# Mutating a nanobody against MJ0688

The starting design is a 121-residue nanobody that sits mostly on loops and strands of its target, the UPF0146 protein MJ0688 from Methanocaldococcus jannaschii.

Starting nanobody: QVQLVESGGGLVQAGGSLRLSCAASGFTFSSVARGWYRQAPGKQRELVAGINSGGDTKYADFVKGRFTISRGNAKNTVYLQMNSLSVEDTAVYYCGGETYTESGISTTDYWGQGTQVTVSS

Target: MNVKIIVEFIKKFAEENNCKKIAEIGIGFKFDVARELSKYFDLIAIDINEKAIEKAKLLGLNAYKDDLFNPNISLYKNIDLIYSIRPPRDLQPYILDLSKKVNANLIIRPLLNEMPIKELKLKNYKGEVFYIKEKQI

Residues are numbered sequentially along each chain, not by an antibody scheme. CDR1 meets target Asn113, CDR2 lies against target Met115, and CDR3 covers target Arg86, Leu111 and Leu112. The framework also takes part, around target Asn124 and Lys126.

All structures and binding effects here are computed predictions and may be mistaken. Each trial mutates the parent sequence, meaning the best design so far. Residues belong to the nanobody unless marked as the target's.

## Trial 1: Asn52Met and Ser106Trp

Asn52 rests against target Met115, and Ser106 grazes target Arg86. Are Asn52Met and Ser106Trp together likely to hurt the interaction? Yes, predicted binding is far worse.

The variant has no reliable placement on the target, so contacts cannot explain the loss, and neither mutation can be blamed alone.

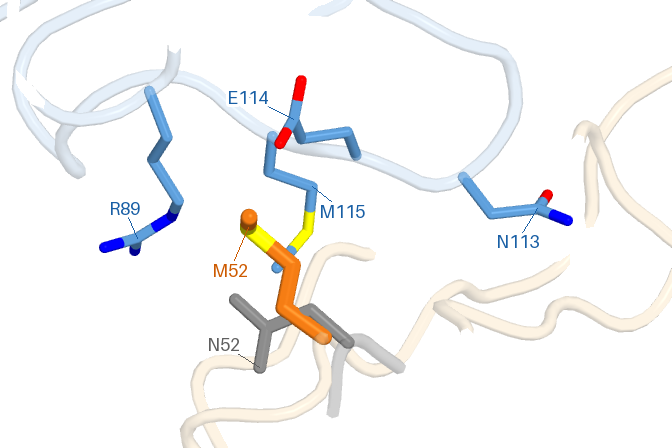
Asn52Met near target Arg89, Asn113, Glu114 and Met115, with the old side chain gray, the new one orange and target residues blue. Each close-up shows one of several predicted models, with close polar atoms joined by dashes; the discussion ignores those that don't recur across predictions.

## Trial 2: Asn52Phe and Ser106Gln

At the same two positions, does the Asn52Phe and Ser106Gln variant show higher affinity than the parent sequence? No, its predicted affinity is comparable.

Phe52 spreads over target residues Asn113 through Pro116, and Gln106 hydrogen-bonds to target Lys30. Losses elsewhere, including the Ile105 backbone hydrogen bond to target Arg86, may offset these gains.

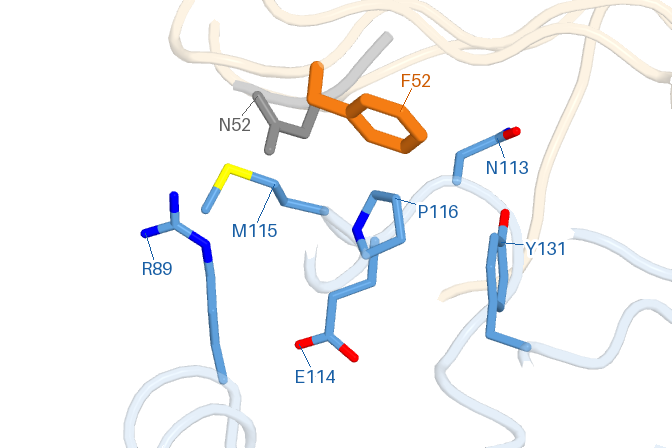
Asn52Phe with target Asn113, Glu114, Met115 and Pro116.

## Trial 3: Asp56Val and Tyr100Trp

Asp56 forms a salt bridge with target Arg89, while Tyr100 lies against target Arg86 and Leu111. Do Asp56Val and Tyr100Trp make the nanobody bind better? No, it is predicted to bind far worse.

No dependable binding arrangement emerges. Valine cannot form the salt bridge and tryptophan may be too bulky, but their effects cannot be separated.

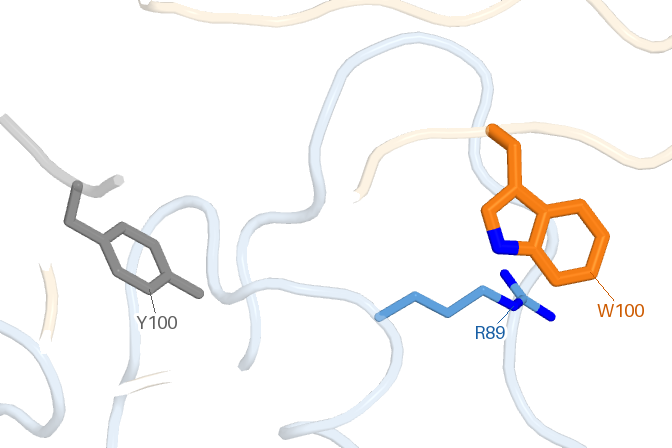
Tyr100Trp and target Arg89, with the old nanobody laid onto the new pose.

## Trial 4: Gly97Thr and Ser106Asp

Gly97 only brushes target Asn113, as Ser106 does target Arg86. Would Gly97Thr with Ser106Asp harm the interaction? No, the pair is predicted to help, and both mutations enter the parent sequence.

Asp106 forms a salt bridge with target Lys30, while Thr97 lightly touches target Leu112 and Asn113. Elsewhere, Ile105 gains contact with target Phe29, and Trp111 with target Leu112. Pairing opposite charges is a plausible reason for the gain, though neither mutation is tested alone.

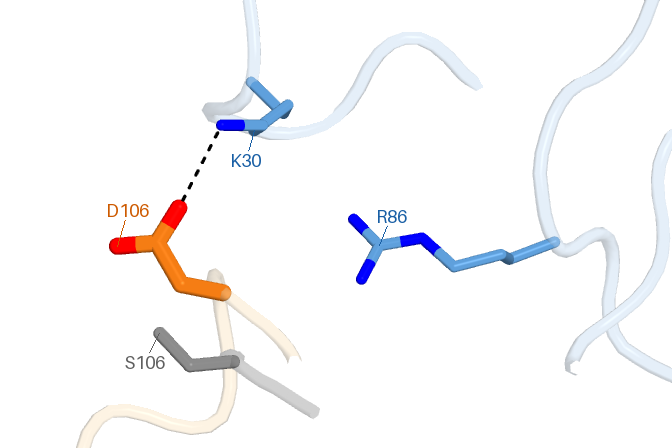
Ser106Asp with target Lys30 and Arg86.

## Trial 5: Ile105Trp

Ile105 leans on target Phe29 and Lys30, and its backbone hydrogen-bonds to target Arg86. Does Ile105Trp enhance affinity over the parent sequence? No, computed affinity is similar.

Trp105 keeps these same contacts, which suggests that the site accepts a large ring but gains little from it.

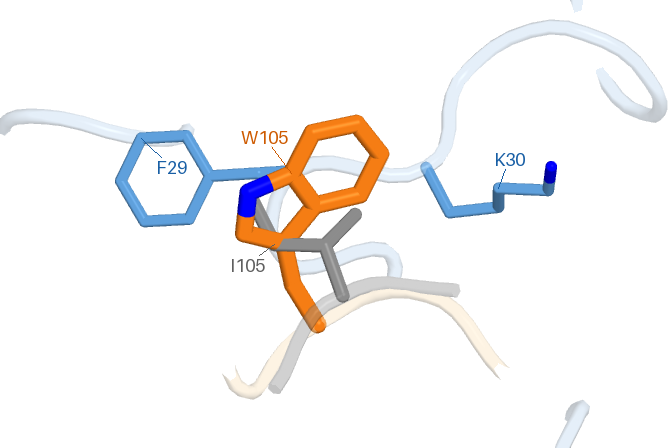
Ile105Trp beside target Phe29 and Lys30.

## Trial 6: Lys58Ile

In CDR2, Lys58 lies against target Met115 and Leu122. Does Lys58Ile improve binding? Yes, predicted binding goes up, and the mutation is carried forward.

Ile58 keeps both contacts and adds target Pro116 and Tyr131. This largely nonpolar patch probably suits a branched hydrocarbon better than lysine, whose charge is costly to shield from water.

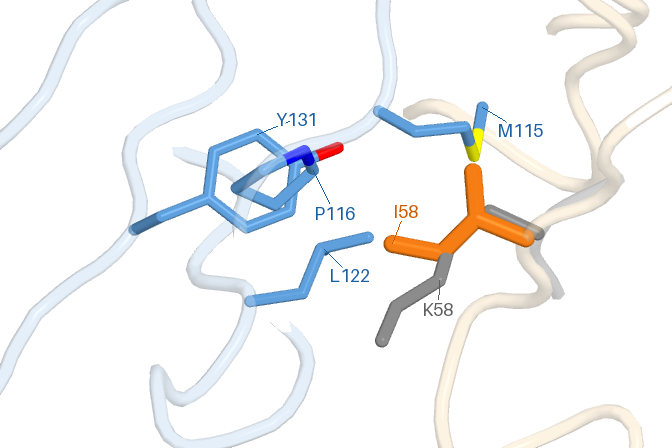
Lys58Ile among target Met115, Pro116, Leu122 and Tyr131.

## Trial 7: Gly50Ser

Gly50, also in CDR2, makes only faint contact with target Asn113 and Met115. Is Gly50Ser likely to weaken the interaction? Yes, the predicted loss is large.

Ser50 touches target Leu112 and hydrogen-bonds to target Asn113. However, the nanobody shifts, and Gly35 and Tyr37 lose their own hydrogen bonds to that asparagine. The new hydroxyl may compete for a residue that already has good partners.

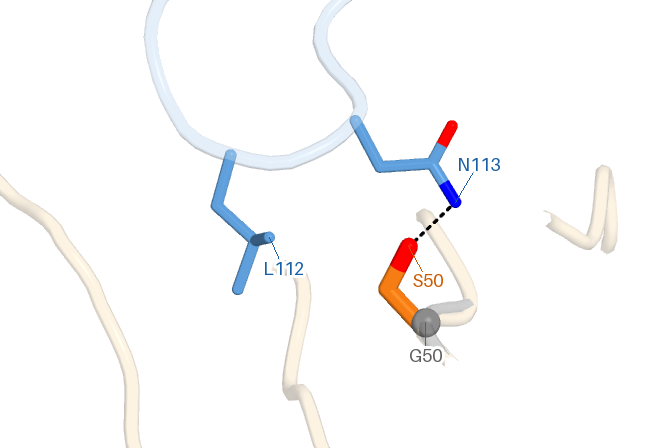
Gly50Ser near target Leu112 and Asn113, with the old nanobody laid onto the new pose.

## Trial 8: Gly50Asp

The parent sequence still has Gly50 skimming target Asn113 and Met115. Does the Gly50Asp variant show greater affinity? No, modelled affinity is diminished.

Asp50 contacts both residues and hydrogen-bonds to target Asn113, but Gly35 and Tyr37 again lose their bonds to it. A polar group here seems to disturb more than it contributes.

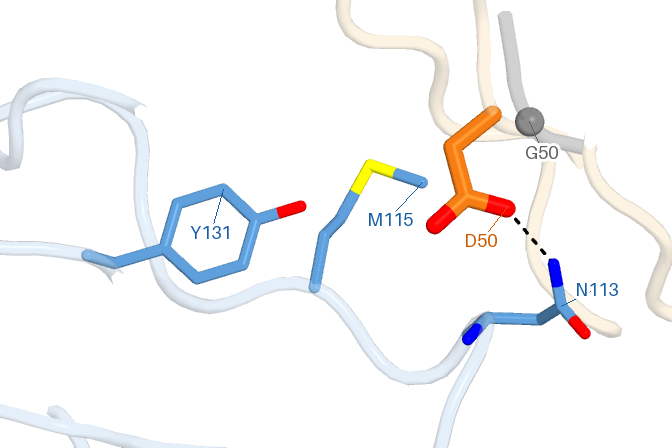
Gly50Asp with target Asn113, Met115 and Tyr131.

## Trial 9: Asp109Gln

Asp109 in CDR3 hydrogen-bonds to the backbone of target Met1. Does Asp109Gln tighten binding? No, predicted binding stays about the same.

Gln109 instead rests on target Leu112, while Thr107 picks up a hydrogen bond to the backbone of target Met1. The exchange appears roughly even.

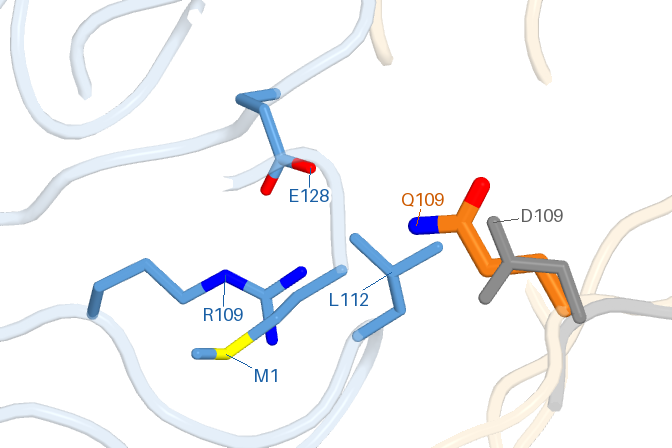
Asp109Gln with target Met1, Arg109, Leu112 and Glu128.

## Trial 10: Gly50Ala

Lacking a side chain, Gly50 scarcely reaches target Asn113 and Met115. Is Gly50Ala likely to hurt the interaction? No, it is expected to help slightly, and it joins the parent sequence.

Ala50 sits against target Asn113, whose hydrogen bonds to Gly35 and Tyr37 survive. A methyl group probably fills a little space without introducing a rival polar partner.

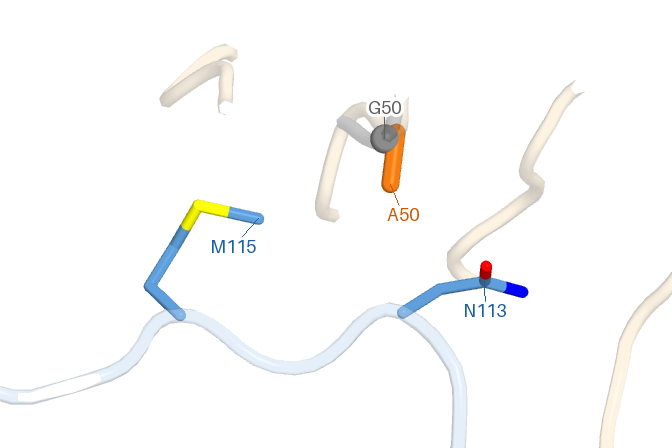
Gly50Ala beside target Asn113 and Met115.

## Trial 11: Ile105Arg

Ile105 now touches target Phe29 and retains its backbone hydrogen bond to target Arg86. Does Ile105Arg raise affinity above that of the parent sequence? No, predicted affinity falls.

Arg105 still meets target Phe29, but the backbone bond disappears, and target Arg86 pairs with Glu98 and Thr107 instead. A positive charge may be unwelcome so near target Lys30 and Arg86.

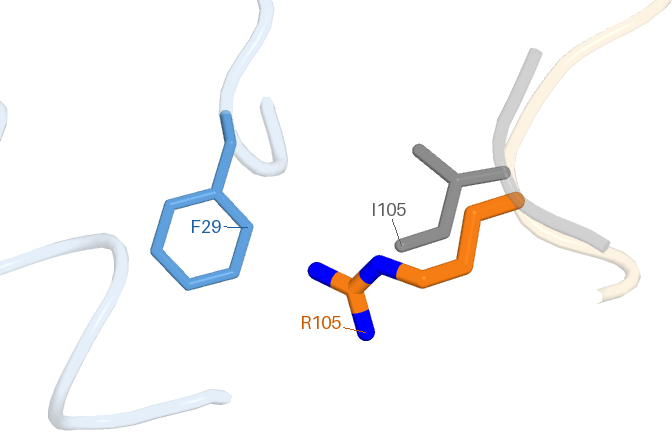
Ile105Arg and target Phe29, with the old nanobody laid onto the new pose.

## Trial 12: Ile105Tyr

Ile105 remains in place, contacting target Phe29 and Arg86. Does Ile105Tyr make the nanobody bind better? No, computed binding hardly changes.

Tyr105 preserves both the packing and the backbone hydrogen bond. As with tryptophan, an uncharged ring seems to serve about as well as isoleucine.

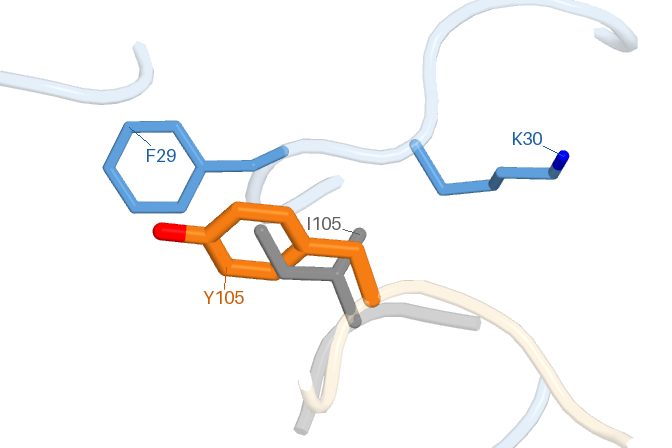
Ile105Tyr beside target Phe29 and Lys30.

## Trial 13: Ala33Leu

Ala33 in CDR1 rests on target Asn113. Would Ala33Leu damage the interaction? No, it is predicted to stay much the same.

Leu33 contacts target Asn113 and Glu114. Its backbone gains a hydrogen bond to that asparagine as Gly35 loses one, so the changes may cancel.

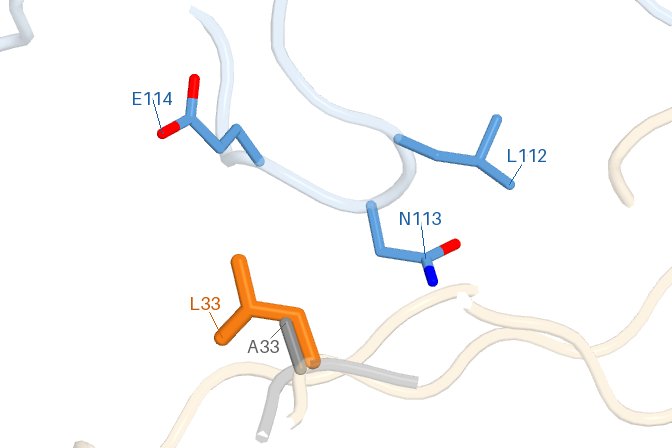
Ala33Leu with target Leu112, Asn113 and Glu114.

## Trial 14: Ala50Thr

Ala50 lies against target Asn113. Does the Ala50Thr variant show enhanced affinity over the parent sequence? No, predicted affinity is far lower.

Thr50 still touches that asparagine, but Glu46 loses contact with target Asn124, and Ile105 loses its backbone bond to target Arg86. Other contacts form, so these changes do not fully explain the drop. As with serine and aspartate, a polar side chain may fit poorly here.

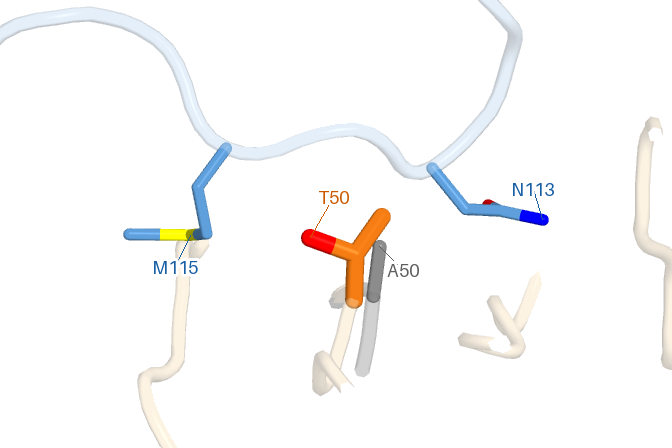
Ala50Thr beside target Asn113 and Met115.

## The best design

The best design in the series carries Gly50Ala, Lys58Ile, Gly97Thr and Ser106Asp. It is predicted to bind far better than the starting design, and its interface is modelled with confidence.

Final sequence: QVQLVESGGGLVQAGGSLRLSCAASGFTFSSVARGWYRQAPGKQRELVAAINSGGDTIYADFVKGRFTISRGNAKNTVYLQMNSLSVEDTAVYYCGTETYTESGIDTTDYWGQGTQVTVSS

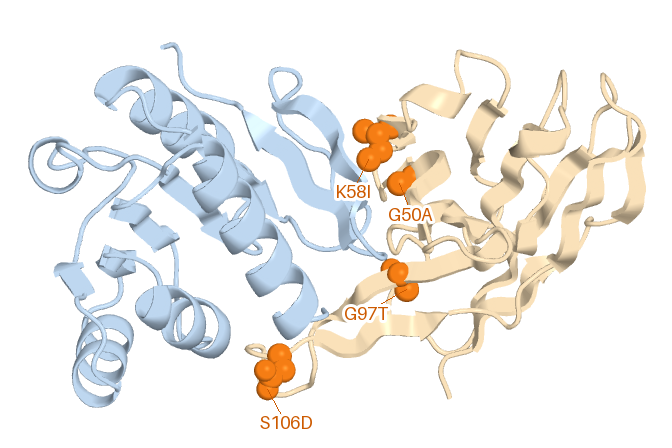
The whole final complex, with the target pale blue, the nanobody pale orange and side chains that differ from the start as orange spheres.

## What this target wants from a binder

The predictions favor preserving the hydrogen bonds around target Asn113, supplied by Tyr37 and the backbones of Gly35 and Gly96. Nearby position 50 does best small and nonpolar: alanine slightly outperforms glycine, while serine, threonine and aspartate are best avoided, even when they add hydrogen bonds.

They also favor a hydrophobic side chain such as isoleucine at position 58, against target Met115, Pro116 and Tyr131. At position 105, beside target Phe29, isoleucine, tryptophan and tyrosine fare alike, but arginine is disfavored. Aspartate at position 106, facing target Lys30, is favored in combination with threonine at position 97.

The modelled interface further rests on Glu98 pairing with target Arg109, Tyr100 covering target Arg86 and Leu111, and framework residues Gln44 through Leu47 lying along target Asn124, Lys126, Gly127 and Val129. Finally, the predictions argue against combining Asn52Met with Ser106Trp, or Asp56Val with Tyr100Trp.